User: The target is a DUF4262 domain-containing protein, and the binder is a nanobody.
Target sequence: MRDIDDFLRRQDQIIDTTGWAVTHVLPTDDDPDTTAPFAYTVGLTAHDYPELIAAGLPPEVAHSLLNDLARRVYDKAERFAHGQSISDLIAGYDAVIIDGPPTDELLPAMAINRYGRDQIRLQQMVRPDQKGRFPWDNGYSFDPHAQPLIAQL
Starting binder sequence: QVQLAESGGGLVQAGGSLRLSCAASGRTSLILSMGWFRQAPGKERDFVAGISLYSGSTYYADSVKGRFTITRDNYKNTLYLQMDSLKPEDTAVYYCKGTNTVGPDFEEEDVWGQGTLVTVSS

Computed backbone of the complex, before any changes:
Amino acid sequence: MRDIDDFLRRQDQIIDTTGWAVTHVLPTDDDPDTTAPFAYTVGLTAHDYPELIAAGLPPEVAHSLLNDLARRVYDKAERFAHGQSISDLIAGYDAVIIDGPPTDELLPAMAINRYGRDQIRLQQMVRPDQKGRFPWDNGYSFDPHAQPLIAQL
Amino acid sequence: QVQLAESGGGLVQAGGSLRLSCAASGRTSLILSMGWFRQAPGKERDFVAGISLYSGSTYYADSVKGRFTITRDNYKNTLYLQMDSLKPEDTAVYYCKGTNTVGPDFEEEDVWGQGTLVTVSS
Repeated sequence: MRDIDDFLRRQDQIIDTTGWAVTHVLPTDDDPDTTAPFAYTVGLTAHDYPELIAAGLPPEVAHSLLNDLARRVYDKAERFAHGQSISDLIAGYDAVIIDGPPTDELLPAMAINRYGRDQIRLQQMVRPDQKGRFPWDNGYSFDPHAQPLIAQL
Repeated sequence: QVQLAESGGGLVQAGGSLRLSCAASGRTSLILSMGWFRQAPGKERDFVAGISLYSGSTYYADSVKGRFTITRDNYKNTLYLQMDSLKPEDTAVYYCKGTNTVGPDFEEEDVWGQGTLVTVSS
């Protein structure tokens, strides 16, 4: 009881102060081995923007990258289009933004709880493989289950 | 690339204080943690203090606990080391270190500053 109440209070304070917080969803021992970790923002919905989501990243990396993107949206008024390449997020590589609804694999439960499912839209930052190819490209070399997608391009 | 630049070293009498700064520039969103190390003449480079940029947790070598404080200013991308109650054995070149990630698999890479000399006279 104390730990979850402290977490929610701190998250609310961060959202009130900064405009968003990052929530992490990590697999448990009960989850299938192929379950991908993911992280998402909570707060951008209140400012008429999709929540940002990233899957299959170490928590520290997801945290840093989502805060970078959210800062561009919230503080710098940047907007990302579906299919947009971002060349200044991963050194030497492009990432791609895709739009889509929540899925069973990528369910932003804390954002849904805060704003209601009908209000939630997502933008996912999708990373490439070592040759700059994406899951929808021929020859993509990473395990596609390691980065589940909210949409298909 | 991330680049690190230290400042604030100098000569101080025992019992005195110094504040070291480490300015990070470049793509700092890829830095996972930062810390301070030191190398006294004729010795190996030793850990002094560290901070996780994800959790905010701080870590200290036993020899500096209670005397040194590591902090970070996120807006300036600057790491600080406040050194109080300085002793002659604290004399060393102090290095700032960042643990960075590279590539789409986010492999870890260490980045080091050039170092700043701290001399504590008795």
The structures are computed, and so is every effect, taken from how a prediction model rates one modelled interface against another; nothing here is measured.

User: I'd like to know whether Gly103Pro, in the binder's CDR3, improves its affinity for the target.

Model: No, affinity is predicted to drop, so the starting design remains the current lead. Counting straight along the nanobody chain, Gly103 sits in CDR3, only lightly touching the target's Ile90 and Tyr93. Pro103 can't be placed with confidence, so its contacts are unknown. One plausible reason is that proline is far more rigid than glycine and may not let the loop keep its shape.

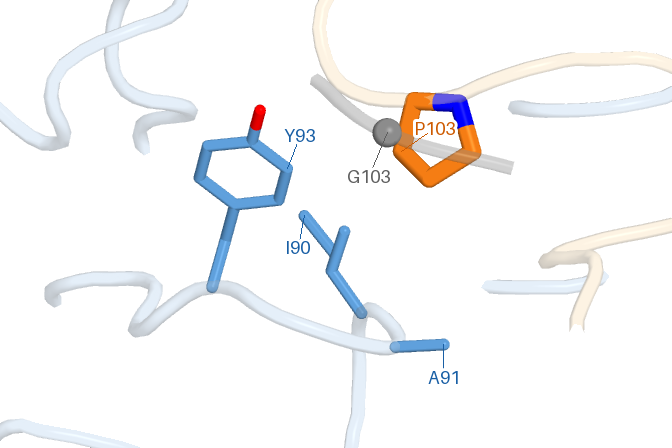
Close-up of Gly103Pro, with the old side chain in gray, the new one in orange and the target's Ile90, Ala91 and Tyr93 in blue. In every panel, a dashed line is a polar contact in that particular model; only those that persist from model to model count as bonds in the text.

User: Next come two CDR3 substitutions together, Thr101Ala and Asp105Asn. Describe their binding consequence.

Model: Improvement, as predicted, and the pair is carried into the current lead. Residue 101 changes little: threonine and alanine both lie lightly against the target's Val61. At 105, the aspartate's hydrogen bond to the target's Gln130 gives way to one from asparagine to Arg127, and Asn105 also contacts Phe142. Nearby, the binder's Phe106 gains contact with Arg127. The added contacts may be what helps, but the two substitutions were not tried apart, so neither can claim the gain.

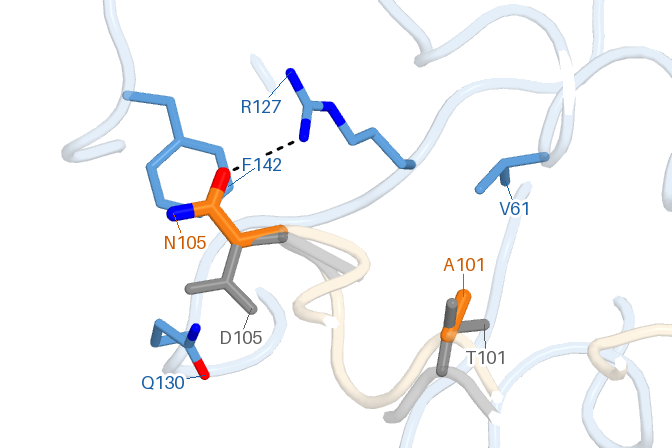
Close-up of Thr101Ala and Asp105Asn, with the target's Val61, Arg127, Gln130 and Phe142.

User: Moving to CDR1, summarise the binding consequence of Leu32Tyr for the target.

Model: Reduced binding is predicted, and the current lead keeps Leu32. That leucine rests against Glu60 and Val61 of the target. The model gives no reliable position for Tyr32, so what replaces those contacts is uncertain. Tyrosine is larger and carries a polar hydroxyl, which may suit a spot beside Val61 less well than a compact, greasy leucine does.

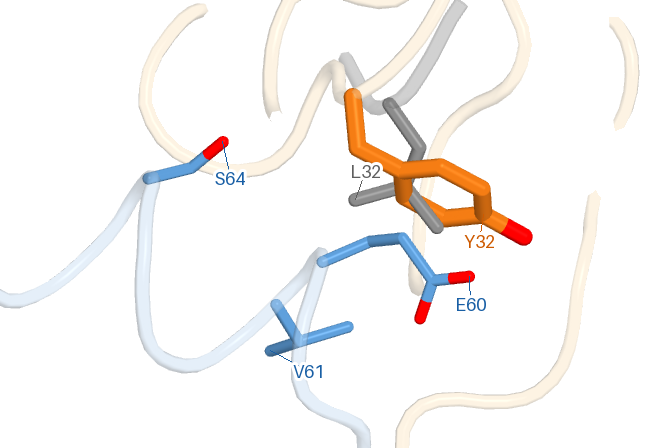
Close-up of Leu32Tyr, with the target's Glu60, Val61 and Ser64.

User: True or false: Arg27Leu, also in CDR1, makes this a weaker binder of the target.

Model: False; it is predicted to become a stronger binder, and Leu27 joins the current lead. Arg27 hydrogen-bonds through its side chain to the backbone of the target's Asp88 and lies against Asp88 and Ala91. Leu27 gives up the hydrogen bond but keeps both neighbours. In the starting model the arginine also sits near the target's Arg72, a like charge, so removing that repulsion may be worth more than the lost bond.

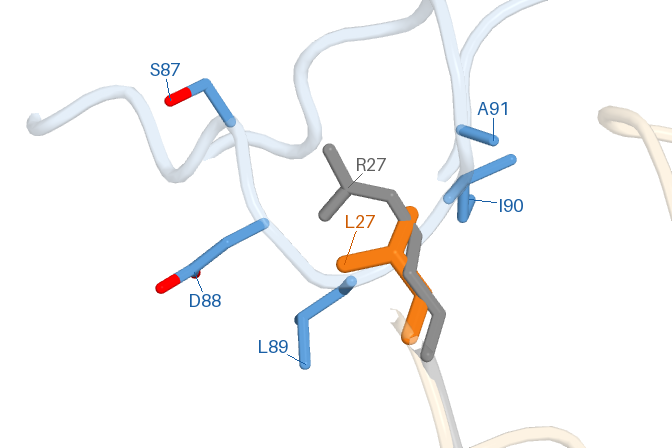
Close-up of Arg27Leu, with the target's Ser87, Asp88, Leu89, Ile90 and Ala91.

User: With Pro104Gly in CDR3, is binding to the target tightened or loosened?

Model: Loosened, by the look of the prediction, so Pro104 stays in the current lead. The proline touches the target's Tyr93, Pro128, Asp129, Gln130 and Phe142, while its backbone hydrogen-bonds to Arg127. Gly104 keeps only the backbone bond. Asn105 also loses Phe142, and Phe106 loses Leu65. CDR1 picks up some contacts in exchange, among them a hydrogen bond from Ser29 to the backbone of Leu89, but these don't appear to compensate. With no side chain, glycine has little to offer this surface.

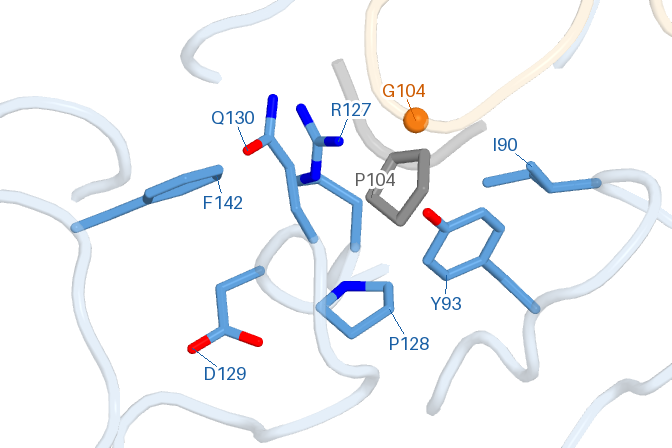
Close-up of Pro104Gly, with the target's Ile90, Tyr93, Arg127, Pro128, Asp129, Gln130 and Phe142.

User: Should I expect Leu30Asp in CDR1, combined with Pro104Gly, to boost binding?

Model: No, expect a large decline; the current lead is unchanged. Leu30 lies against the target's Leu65, and Pro104 has the broad contacts just described. Neither Asp30 nor Gly104 is confidently placed in this variant. Pro104Gly alone is predicted to be worse, but not by this much, which suggests that Asp30 adds a cost of its own. A negative charge near a nonpolar leucine is a reasonable suspect.

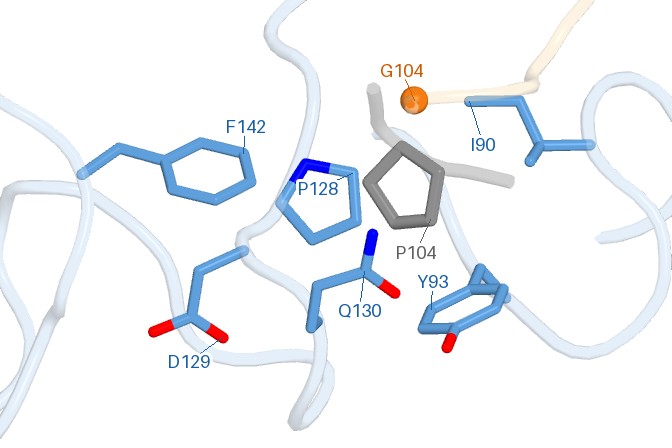
Close-up of Pro104Gly from the Leu30Asp, Pro104Gly pair, laid onto the earlier design's pose, with the target's Ile90, Tyr93, Pro128, Asp129, Gln130 and Phe142.

User: Does Tyr54Phe, in CDR2, improve the binder's affinity for the target?

Model: No, predicted affinity is steady, and the current lead keeps Tyr54. The tyrosine sits among the target's His24, Pro59, Glu60 and His63, and Phe54 holds all four contacts. The two side chains differ only by a hydroxyl, so the aromatic ring seems to do most of the work here. Leu30 also gains contact with Ile90, with no visible benefit overall.

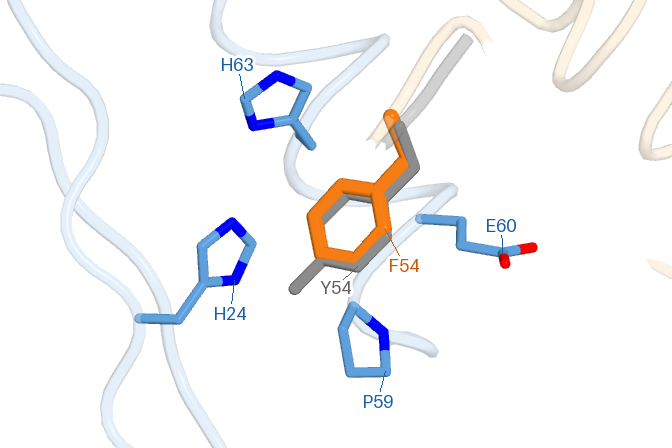
Close-up of Tyr54Phe, with the target's His24, Pro59, Glu60 and His63.

User: Take Leu27Arg and Ser29Gly together, both in CDR1. What is their binding consequence?

Model: Decline, according to the prediction, and neither is kept in the current lead. Arg27 still touches the target's Asp88 and Ala91, as Leu27 does. Ser29 has a hydrogen bond to Asp68 and contact with it; Gly29 loses both, though its backbone now bonds to Ser64, as does that of Ile31. The loss of serine's polar side chain may hurt, and the return of arginine fits the earlier trial at 27, but the pair can't be separated.

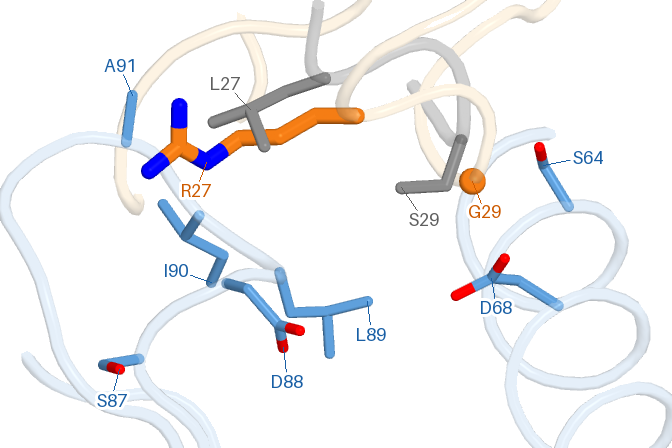
Close-up of Leu27Arg and Ser29Gly, with the target's Ser64, Asp68, Ser87, Asp88, Leu89, Ile90 and Ala91.

User: Summarise what Tyr54Asn in CDR2 and Gly103Leu in CDR3 do together to binding.

Model: Strongly reduced binding is predicted, so the current lead stands. Tyr54 brings its ring to His24, Pro59, Glu60 and His63 of the target, while Gly103 only skims Ile90 and Tyr93. Neither replacement has a trustworthy position. Asparagine has no ring to fill tyrosine's place, which may account for part of the fall, but how much belongs to Leu103 is left open.

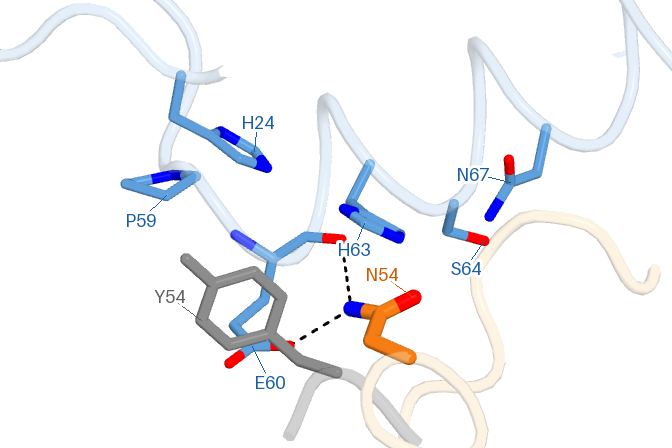
Close-up of Tyr54Asn, with the target's His24, Pro59, Glu60, His63, Ser64 and Asn67.

User: True or false: Leu30Gly in CDR1 with Pro104Trp in CDR3 makes the binder weaker.

Model: False; a stronger binder is predicted, and both substitutions enter the current lead. Leu30 gives up its contact with the target's Leu65, leaving Gly30 just brushing Ser64. Trp104 stays against Tyr93, Gln130 and Phe142 and keeps the backbone hydrogen bond to Arg127, though it loses Pro128 and Asp129. Ser29 now bonds to the backbone of Leu89 and touches that residue, and the backbone of Ile31 bonds to Ser64. Asn105 loses Phe142. Tryptophan's large aromatic surface suits neighbours like Tyr93 and Phe142, but the gain belongs to the pair.

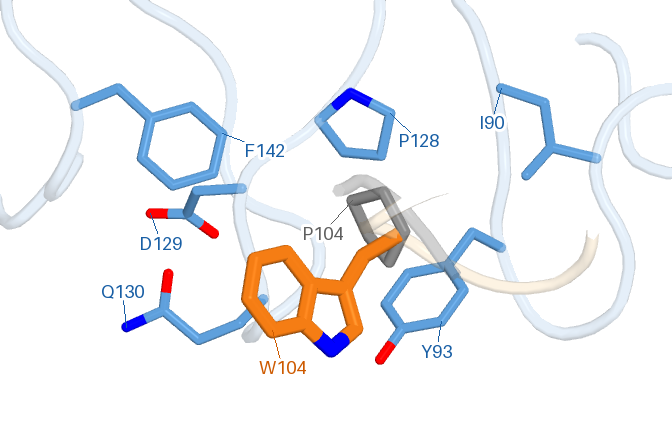
Close-up of Pro104Trp, with the target's Ile90, Tyr93, Pro128, Asp129, Gln130 and Phe142.

User: With Leu32Tyr and Trp104Phe made together, is binding tightened or loosened?

Model: Loosened, and by a wide margin in the prediction; the current lead keeps Leu32 and Trp104. Tyr32 still meets the target's Glu60 but loses Val61, and Phe106 loses Leu65. Phe104 looks well settled, touching Tyr93, Asp129, Gln130 and Phe142 with its backbone bond to Arg127 intact. Leu32Tyr was also unfavourable alone, on an earlier lead, so it probably contributes here. The contacts don't fully explain so large a fall.

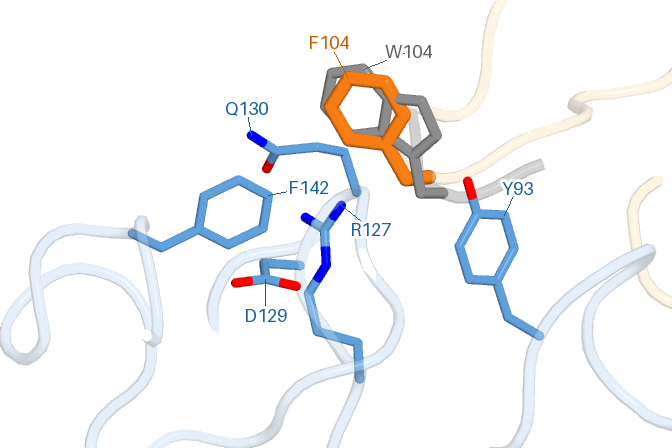
Close-up of Trp104Phe, with the target's Tyr93, Arg127, Asp129, Gln130 and Phe142.

User: Should I expect a boost from Leu53Ala in CDR2 plus Gly103Leu in CDR3?

Model: No, expect a steep decline; the current lead does not change. Leu53 lies at the edge of the target's His63, and Gly103 lightly touches Ile90, Ala91 and Tyr93. Neither Ala53 nor Leu103 is placed with confidence. A bulky leucine may not fit where glycine passes close to the target, but the loss can't be divided between the two.

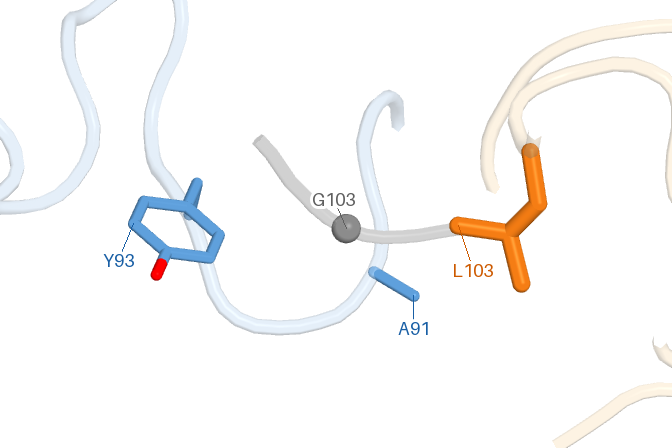
Close-up of Gly103Leu, laid onto the earlier design's pose, with the target's Ala91 and Tyr93.

User: Does Ile31Leu, in CDR1, improve affinity?

Model: No, affinity is predicted to hold steady, and Ile31 remains in the current lead. The residue's backbone hydrogen-bonds to the target's Ser64 before and after. Isoleucine and leucine are similar in size and equally nonpolar, and the contact that matters here doesn't come from the side chain, so a neutral result is easy to accept.

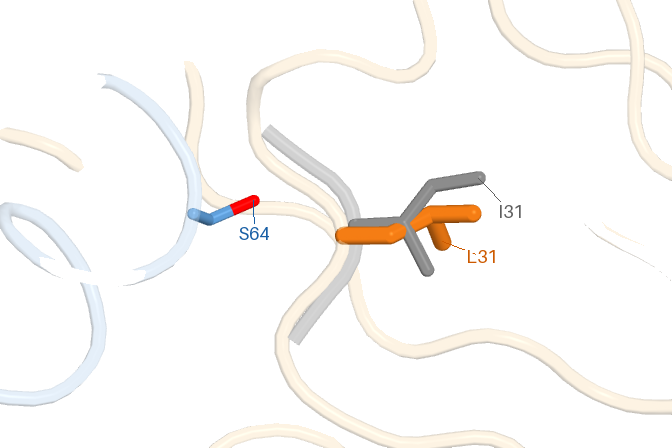
Close-up of Ile31Leu, with the target's Ser64.

User: What is the binding consequence of Asn100Tyr, in CDR3?

Model: Improvement, in the prediction, and Tyr100 is added to the current lead. Yet neither Asn100 nor Tyr100 has a steady contact with the target. The only shift at the interface is in CDR1, where a backbone hydrogen bond to Ser64 passes from Ser29 to Gly30. That doesn't explain the gain, so its cause stays open.

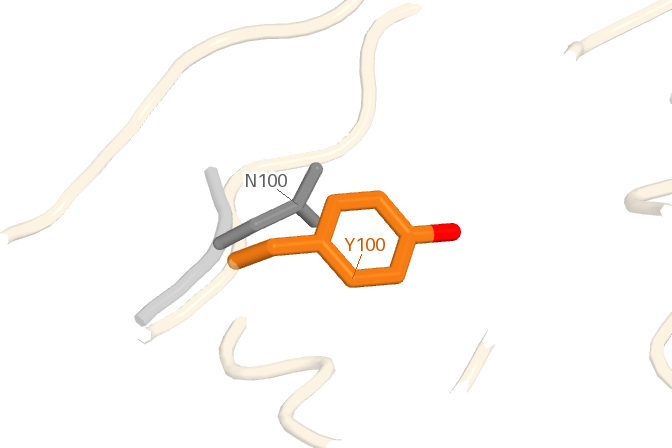
Close-up of Asn100Tyr, where no target residue is near enough to be drawn.

User: Summarise the effect of Tyr54His in CDR2 together with Phe106Gly in CDR3.

Model: Greatly reduced binding is predicted, and the current lead keeps both aromatic residues. His54 retains the contacts with His24, Pro59, Glu60 and His63. Phe106, by contrast, reaches the target's Leu57, Val61, Leu65, Ile90 and Arg127, whereas Gly106 only grazes Pro58 and Val61. Trp104 also loses its backbone bond to Arg127 and its contact with Gln130. New contacts from the framework residue Tyr75 to Thr18 don't make up for this. Losing a large nonpolar ring among nonpolar neighbours is the likelier cause, though His54 isn't cleared.

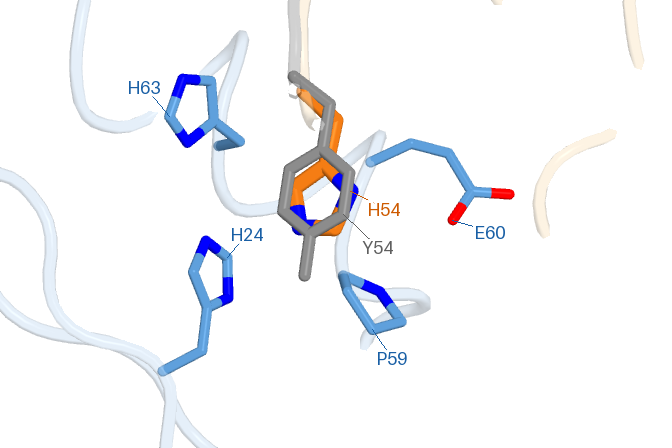
Close-up of Tyr54His, with the target's His24, Pro59, Glu60 and His63.

User: True or false: Gly103Arg, in CDR3, makes the binder weaker.

Model: True; it is predicted to become much weaker, and Gly103 stays in the current lead. Arg103 comes only lightly near the target's Ala91 and Tyr93, so its length brings no firm new contact. Leu27 gains Leu89 and Tyr75 gains Thr18, but Phe106 loses Leu65. A long, charged side chain may simply be too much for a place occupied by glycine.

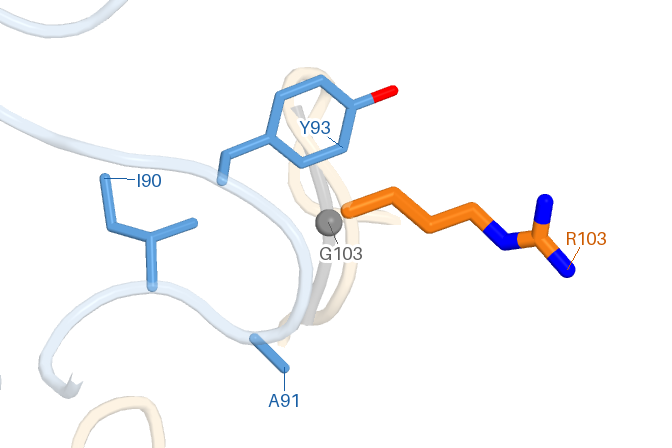
Close-up of Gly103Arg, with the target's Ile90, Ala91 and Tyr93.

User: And Trp104Gln in CDR3: tightened or loosened?

Model: Loosened, severely so in the prediction, and Trp104 is retained. The tryptophan lies against the target's Tyr93, Gln130 and Phe142, with its backbone bonded to Arg127. Gln104 has no dependable position, so none of those contacts can be counted on. Glutamine is polar and has no aromatic ring, which probably makes it a poor stand-in beside Tyr93 and Phe142.

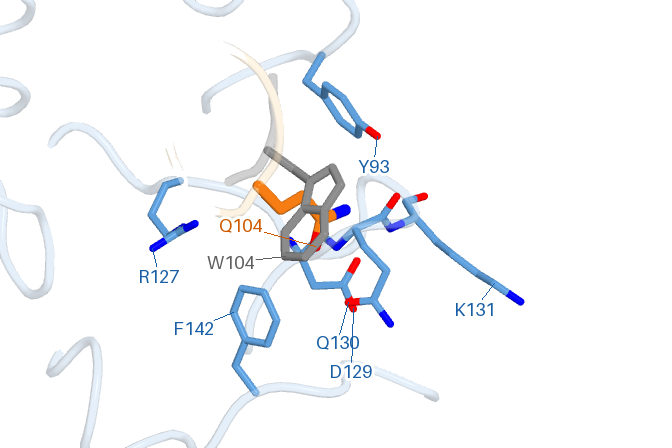
Close-up of Trp104Gln, laid onto the earlier design's pose, with the target's Tyr93, Arg127, Asp129, Gln130, Lys131 and Phe142.

User: Which design is the overall best, then?

Model: The one carrying Arg27Leu, Leu30Gly, Asn100Tyr, Thr101Ala, Pro104Trp and Asp105Asn. It is predicted to bind far better than the starting design, with a confidently modelled interface.
Final binder sequence: QVQLAESGGGLVQAGGSLRLSCAASGLTSGILSMGWFRQAPGKERDFVAGISLYSGSTYYADSVKGRFTITRDNYKNTLYLQMDSLKPEDTAVYYCKGTYAVGWNFEEEDVWGQGTLVTVSS

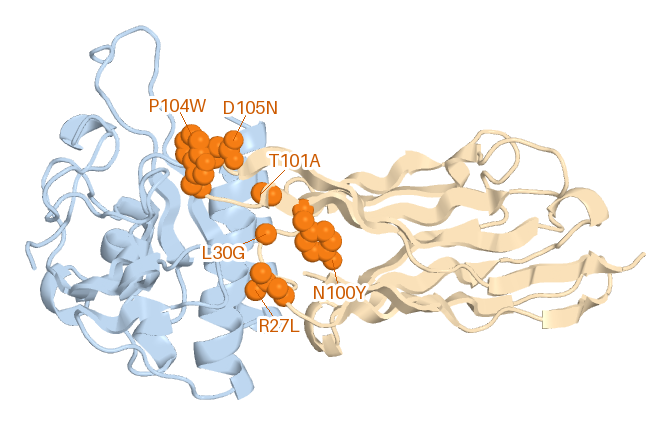
The whole final complex, with the target in pale blue, the binder in pale orange and the side chains that differ from the start as orange spheres.

User: What does this target want from a binder?

Model: The predictions favor aromatic and nonpolar side chains at a few key positions. In CDR3, residue 104 should be tryptophan, set against the target's Tyr93, Gln130 and Phe142: glutamine there is heavily penalised, and glycine did worse than the original proline. Phe106 fills the area around Leu57, Val61, Leu65 and Ile90, and is best kept, although its removal was tried only alongside Tyr54His.

In CDR2, position 54 favors an aromatic ring near His24, Pro59, Glu60 and His63. Tyrosine and phenylalanine rate alike; asparagine and histidine appeared only in pairs that failed badly.

In CDR1, leucine is favored at 32, beside Glu60 and Val61, and at 27, where arginine rated worse. Ser29 is worth keeping for its polar contacts, with some doubt, since its loss was tested only together with Leu27Arg. At 31, isoleucine and leucine serve equally well. Glycine at 30 works in company with Trp104, while aspartate there looks harmful.

Above all, leave Gly103 alone. Proline and arginine each lower predicted binding, and both pairs containing leucine fell sharply. Asn105 with Ala101 is favored as a pair, and Tyr100 is favored for reasons the contacts don't reveal. So avoid bulk or rigidity at 103, charge at 30, and the loss of the large side chains at 104 and, probably, 106.